User: What is the target, and where does the binder sit?

Reply: It is a bacterial protein containing a TonB C-terminal domain. The binder, a nanobody, faces a helical stretch, adjoining loops and the target's last strand. Every structure and binding effect here is computed rather than measured.

User: These are the sequences, numbered sequentially rather than by an antibody scheme.

Target: MLRHPDIQYFVLLKRVFKTTFDPIGALRAAFTNNQITRGSVETVLGVTLDAKGNLAELFVFKSSGISEYDQETLRTIRASAPFSTPPQKLLDAEGVIRMSWTFTVYL

Starting binder: QVQLQESGGGLVQAGGSLRLSCAASGSLSDNYRLGWYRQAPGKQRELVAVIVAGVTEYADSVKGRFTISRDNAKNTVYLQMDSLRPEDTAVYYCNARSILDPPDNYWGQGTQVTVSS

Structure prediction before any mutation:
């Protein structure tokens, strides 16, 4: 069965973010007391693209509690722009695609 | 695909020292949590030491006696074991786990360490 074009677009974005995201430097401040915290660190971003794939809006929807980590997730989105043109059917009535992207590392 | 190979195990008298090595066949980025685990007969595998982002942590039972380190040029992780005790007798395993989602997780085959009294 052929893959749906909408799934392909999000797979493409995830691949770009994964290759761009470099969290280790951002996590060093969280390790300043020489302790390794078990569990995960997670930031949720709101990301809006226009019809041409340009970044129209970017904000932290849910902070990880680690400022440097949040900033690296924001840098990842900005460094990945401009994005491939979104399929037209993904655009809303305002001509944009609004997404939520979660960045998780497991310690 | 990464393969891990431990070496440096053996028989040593109590109070002695051993250095374990774990060579990786593939490249390990800084995004890997690297560790040593051990398993004595009839017991569950337990964490001994871990290094991630240059930060180390140790099991209470080995603090001050064992040191984990990493040589990026040789793609190798070490466990220096000093002041060895009979209770350190176990098979020691090297572990590499990516901290990124989805996590990749690799284990070595293990190397026997036996500490005689």
């Amino acid at each position: 069965m052929l893959r749906h074009p909408d799934i392909q677009y999000f797979v493409l974005l995830k691949r770009v973010f994964k290759t761009t995201f470099d969290p280790i430097g951002a996590l060093r401040a969280a390790f300043t007391n020489n302790q390794i915290t078990r569990g995960s660190v997670e930031t949720v971003l709101g990301v809006t693209l226009d019809a041409k794939g340009n970044l129209a809006e970017l904000f932290v929807f849910k902070s990880s509690g680690i400022s440097e980590y949040d900033q690296e997730t924001l840098r990842t989105i900005r460094a990945s722009a401009p994005f491939s043109t979104p399929p037209q059917k993904l655009l809303d009535a305002e001509g944009v695609i609004r997404m939520s992207w979660t960045f998780t590392v497991y310690l | 695909q990464v393969q891990l190979q431990e070496s440096g195990g053996g028989l040593v008298q109590a109070g002695g020292s051993l250095r374990l090595s774990c060579a990786a066949s593939g490249s390990l980025s800084d995004n890997y949590r690297l560790g040593w685990y051990r398993q004595a007969p009839g017991k569950q595998r337990e964490l001994v030491a871990v290094i991630v982002a240059g930060v180390t942590e140790y099991a209470d039972s080995v603090k001050g006696r064992f040191t984990i380190s990493r040589d990026n040029a040789k793609n190798t992780v070490y466990l220096q074991m000093d002041s060895l005790r009979p209770e350190d007798t176990a098979v020691y395993y090297c572990n590499a786990r990516s901290i990124l989602d989805p996590p990749d997780n690799y284990w070595g085959q293990g190397t026997q360490v036996t500490v005689s009294s």

With Asp30→Tyr in CDR1 and Val55→Gln in CDR2, is the complex more or less stable?

Reply: Less stable, by prediction. Asp30 grazes the target's Ile24, and Val55 rests against its Phe31, but the variant cannot be placed reliably. Polar glutamine may suit that ring poorly, though either substitution could be responsible.

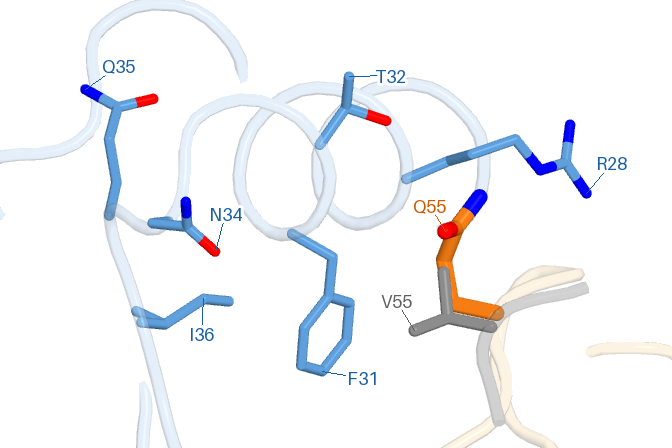
Val55→Gln near the target's Arg28, Phe31 and Ile36, with the old side chain gray, the new one orange and target residues blue. The close-ups each come from a single predicted structure, whose polar contacts are dashed; the discussion ignores those that don't recur across predictions.

User: How does Pro102→Ala in CDR3 affect the favourability of binding?

Reply: It is predicted to fall, and the binding mode becomes uncertain. Proline only brushes the target's Lys18, so its rigidity may matter more than that contact.

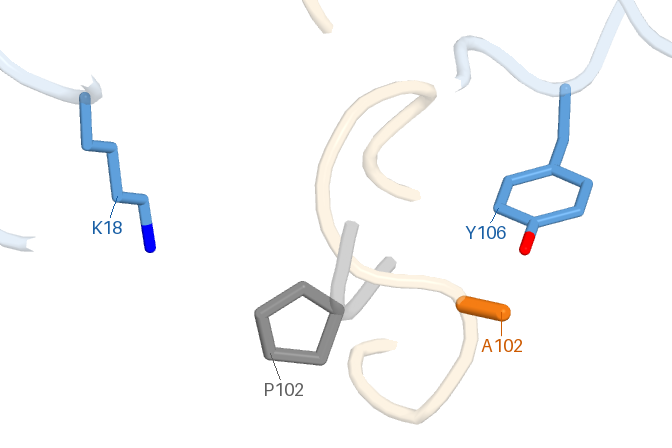
Pro102→Ala with the target's Lys18 and Tyr106.

User: Would Ile99→Glu with Leu100→Ile, both in CDR3, bind less well than the running best?

Reply: Yes, far less well in the model, with no dependable placement. Ile99 lies against the target's Tyr106 and Leu107 and shares a backbone hydrogen bond with Tyr106, while Leu100 meets its Pro23. Burying a charge there could be costly, but the two effects are not separated.

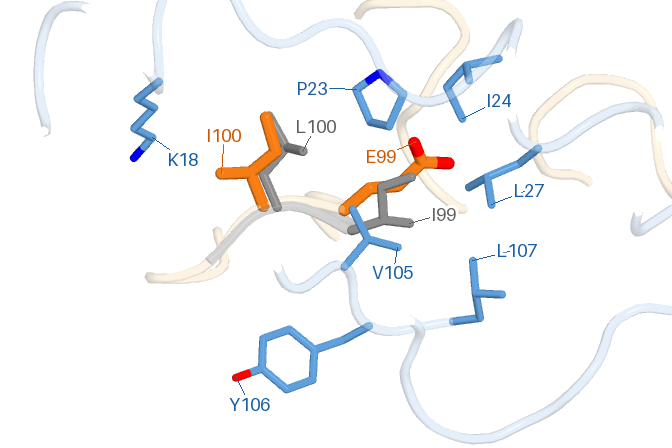
Ile99→Glu and Leu100→Ile, laid onto the earlier pose, near the target's Pro23, Tyr106 and Leu107.

User: Could Asp101→Tyr in CDR3 boost affinity?

Reply: No, predicted affinity drops. Aspartate leans on the target's Tyr106, and with tyrosine no clear arrangement emerges. The acid may better suit the target's nearby lysines.

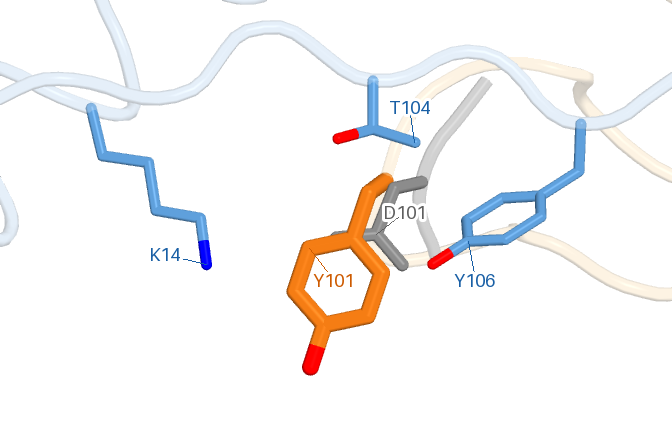
Asp101→Tyr with the target's Lys14, Thr104 and Tyr106.

User: Does Arg97→Thr in CDR3 make the complex more or less stable?

Reply: Less stable, as modelled, and the docking is unresolved. Arginine hydrogen-bonds to the backbone of the target's Tyr106, which threonine is probably too short to reach.

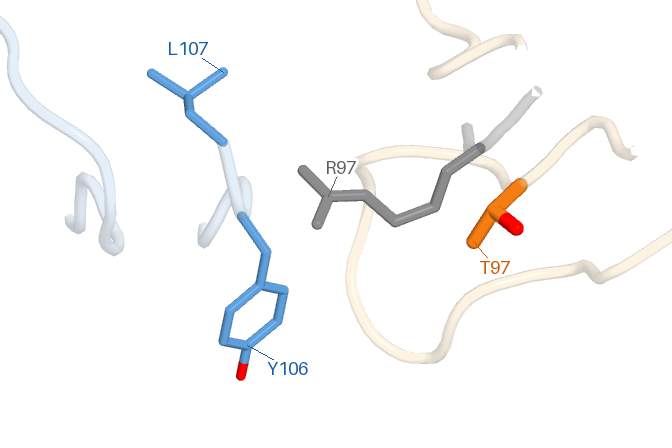
Arg97→Thr with the target's Tyr106 and Leu107.

User: What do Ala53→Pro in CDR2 and Arg97→Lys do to binding?

Reply: They are predicted to make it less favourable, leaving no reliable pose. Proline might distort the loop where Ala53 meets the target's Phe31, or lysine might miss arginine's backbone bond despite keeping the charge.

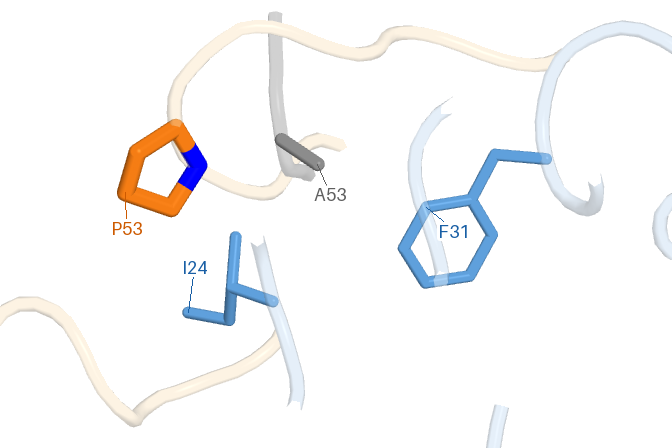
Ala53→Pro with the target's Ile24 and Phe31.

User: Would Asp101→Gly bind less well than the running best?

Reply: Yes, weaker binding is expected, with an uncertain fit. Glycine removes the side chain beside the target's Tyr106. Like tyrosine, it also removes the negative charge, a possible common cause.

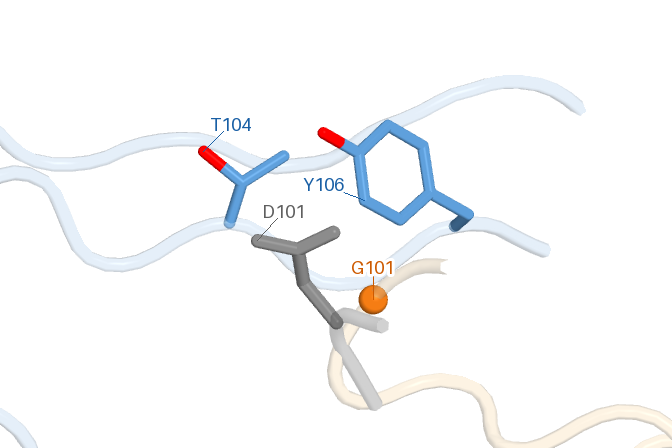
Asp101→Gly with the target's Thr104 and Tyr106.

User: Could Asp30→Met boost affinity?

Reply: No, predicted affinity stays about level. Methionine packs against the target's Ile24, which aspartate only skims, but this brings no clear benefit. The starting design remains the running best.

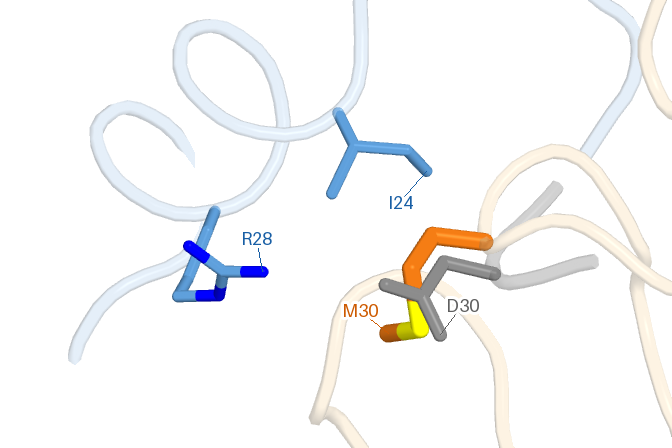
Asp30→Met with the target's Ile24 and Arg28.

User: With Ala53→Ile and Glu57→Asp in CDR2, is the complex more or less stable?

Reply: More stable, by prediction, so both are carried forward. Ile53 keeps the target's Phe31, reaches its Leu27 and makes a backbone hydrogen bond to its Arg28, which also forms a salt bridge with the binder's Asp30. Asp57 grazes the target's Arg38, where glutamate had no steady partner. Fuller hydrophobic packing is a plausible cause, but neither substitution is tested alone.

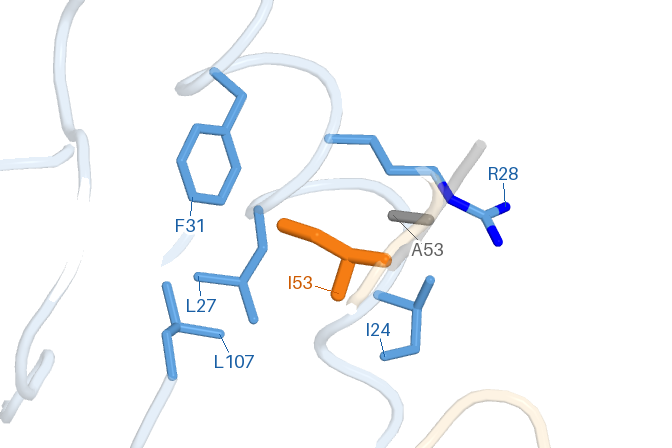
Ala53→Ile with the target's Leu27, Arg28 and Phe31.

User: How do Asp57→Arg and Asp101→Trp affect the favourability of binding?

Reply: It goes down in the prediction, and no trustworthy pose remains. In the running best, Asp57 brushes the target's Arg38, and Asp101 its Lys14 and Thr104. Both substitutions remove an acid near a positive charge, so either could hurt.

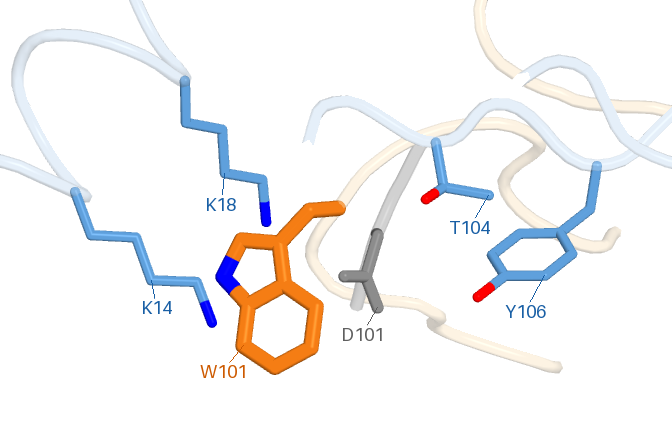
Asp101→Trp, laid onto the earlier pose, near the target's Lys14, Lys18 and Tyr106.

User: Would Pro102→Phe bind less well than the running best?

Reply: Yes, according to the model, which cannot settle its position. Proline's touch on the target's Lys18 is light, yet small and large replacements both lose, suggesting that it shapes the loop.

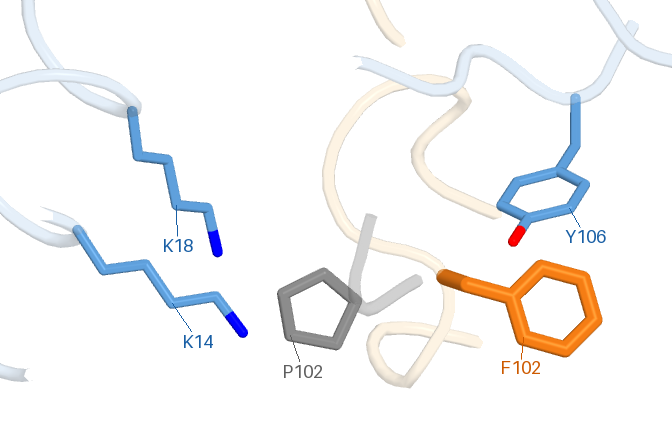
Pro102→Phe, laid onto the earlier pose, near the target's Lys14, Lys18 and Tyr106.

User: Could Asp101→Ala boost affinity?

Reply: No, it is expected to reduce it. Alanine keeps the faint contacts with the target's Lys14 and Thr104 and adds one with Tyr106. Contacts therefore explain little, and the missing charge is again a candidate.

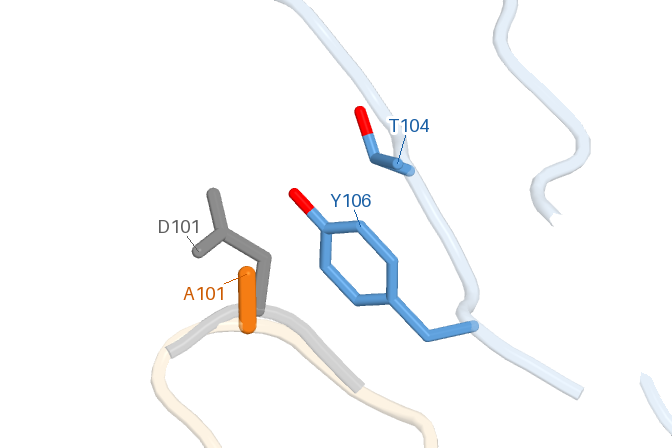
Asp101→Ala with the target's Thr104 and Tyr106.

User: Does Arg97→His make the complex more or less stable?

Reply: Far less stable, as computed, with no credible docking. Here arginine both lies against the target's Tyr106 and bonds to its backbone. Histidine, like threonine and lysine, lacks the long reach and guanidinium tip that this may require.

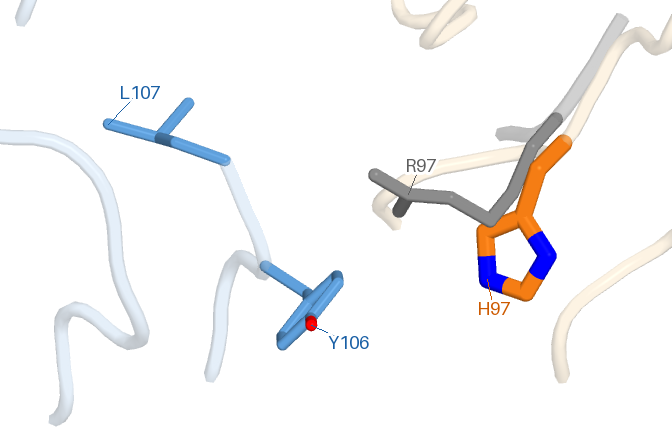
Arg97→His with the target's Tyr106 and Leu107.

User: How does Val55→Leu affect the favourability of binding?

Reply: It is predicted to rise, making this the running best. Leucine keeps valine's contact with the target's Phe31 and extends to its Ile36 and Thr37. The extra packing apparently outweighs any repulsion as the binder's Arg33 nears the target's Arg38.

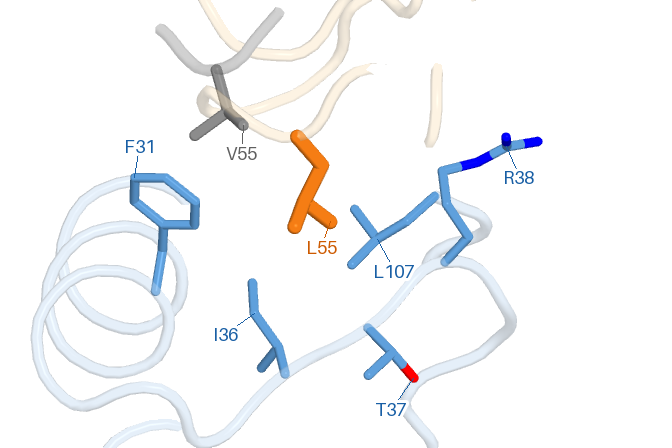
Val55→Leu with the target's Phe31, Ile36 and Thr37.

User: Would Asn31→Ser in CDR1 with Ile99→Phe bind less well than the running best?

Reply: Yes, far less well by prediction, and its placement is unclear. Asn31 rests on the target's Ile24, while Ile99 fits against its Val105, Tyr106 and Leu107. Phenylalanine may be too bulky to preserve the backbone bond to Tyr106, though serine could contribute.

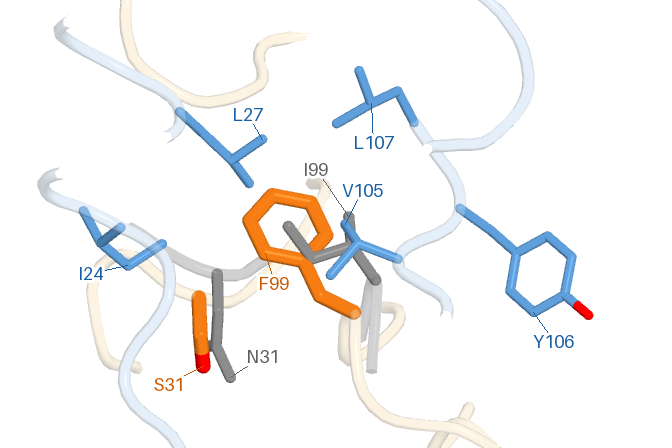
Asn31→Ser and Ile99→Phe near the target's Ile24, Val105, Tyr106 and Leu107.

User: Could Leu100→Asn boost affinity?

Reply: No, modelled affinity falls. Leucine covers the target's Phe21 and Pro23, whereas asparagine merely skims its Lys18, Thr104 and Val105. The binder's Asp101 settles against Tyr106, but that apparently cannot replace the hydrophobic contact.

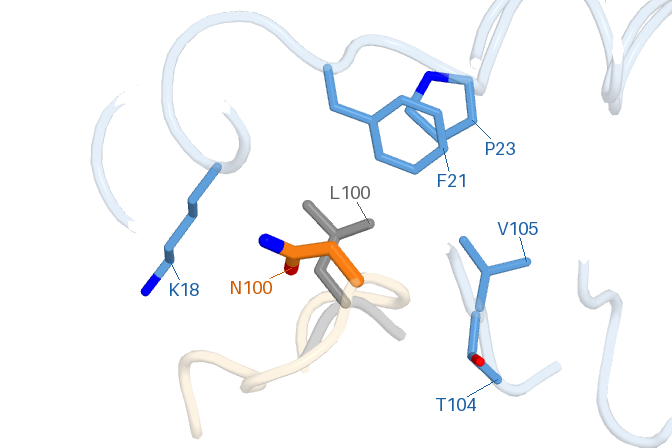
Leu100→Asn with the target's Lys18, Phe21 and Pro23.

User: With Asp30→Gln and Leu100→Met, is the complex more or less stable?

Reply: Far less stable in the prediction, with no well-defined pose. Asp30 touches the target's Ile24 and pairs with its Arg28, a salt bridge glutamine cannot make. Methionine may also fit Phe21 and Pro23 less well than leucine, so the cause stays open.

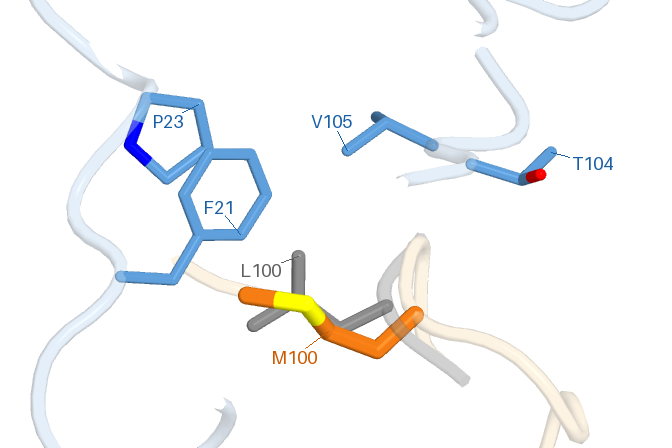
Leu100→Met with the target's Phe21 and Pro23.

User: How does Pro103→Asp in CDR3 affect the favourability of binding?

Reply: It is predicted to go up, and the substitution is kept. Neither residue steadily touches the target, so the effect seems indirect. The pose shifts: the binder's Val52 meets the target's Ile36, Leu55 reaches its Thr32, and Thr56 makes a backbone hydrogen bond to its Asn33. Meanwhile, the binder's Asp30 and Asn31 leave Ile24, and the Arg28 salt bridge is lost.

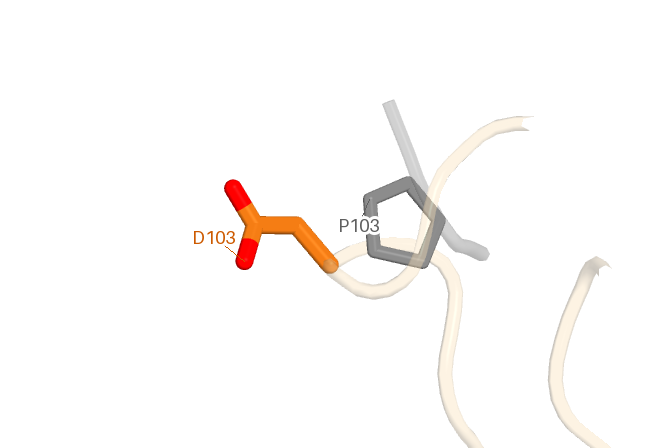
Pro103→Asp, with no target residue close enough to be drawn.

User: Would Gly54→Tyr in CDR2 bind less well than the running best?

Reply: Yes, far less well, as modelled. Glycine only grazes the target's Arg28, while tyrosine bonds to its backbone and packs against it and Phe31. The binder's Asp30 regains Ile24 and its salt bridge. However, Val52 and Leu55 lose the target's Ile36, and Leu55 loses Thr32, suggesting that the ring displaces more valuable packing.

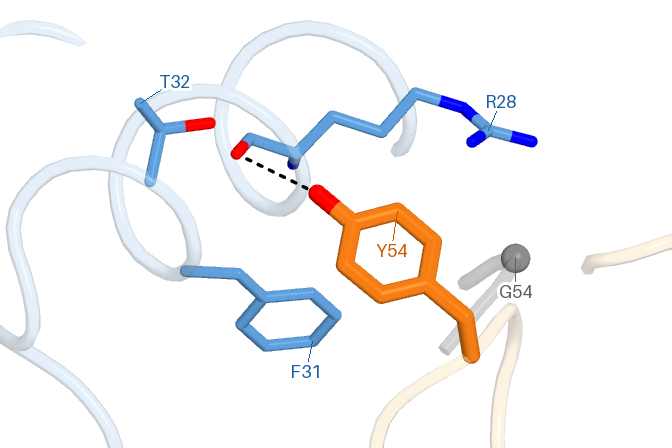
Gly54→Tyr with the target's Arg28, Phe31 and Thr32.

User: Which design is best overall?

Reply: The one carrying Ala53→Ile, Val55→Leu, Glu57→Asp and Pro103→Asp. It is predicted to bind far better than the start, with moderate confidence in its interface.

Final binder: QVQLQESGGGLVQAGGSLRLSCAASGSLSDNYRLGWYRQAPGKQRELVAVIVIGLTDYADSVKGRFTISRDNAKNTVYLQMDSLRPEDTAVYYCNARSILDPDDNYWGQGTQVTVSS

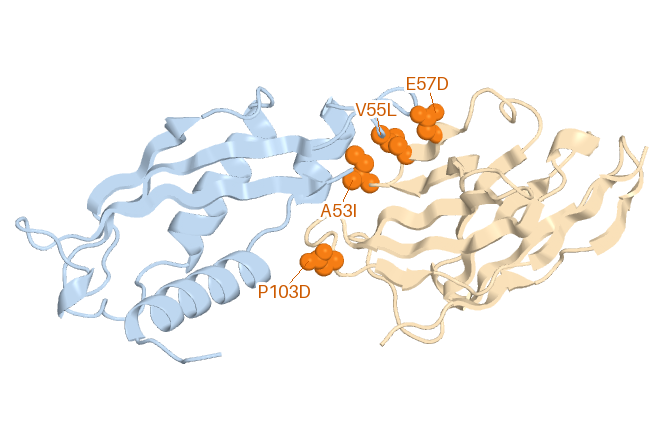
The final complex, with the target pale blue, the binder pale orange and side chains that differ from the start as orange spheres.

User: What does this target want from a binder?

Reply: The predictions favor two anchors. In CDR2, aliphatic side chains cover a hydrophobic surface: Val52 on the target's Ile36 and Leu107, Ile53 on Ile24 and Leu27, and Leu55 on Phe31, Thr32 and Ile36. Beside them, Thr56 and Asp57 meet the target's Asn33 and Asn34, respectively.

In CDR3, they favor Arg97 and Ile99 bonding to the backbone of the target's Tyr106, Leu100 against its Phe21, and an acid at 101, which ends up paired with its Lys18. Proline is preferred at 102, and aspartate over proline at 103.

They disfavor bulk at 54, a polar residue at 100, and replacing Arg97, Asp101 or Pro102. Charge or an aromatic ring at 99 also looks risky, although each appears only alongside another substitution.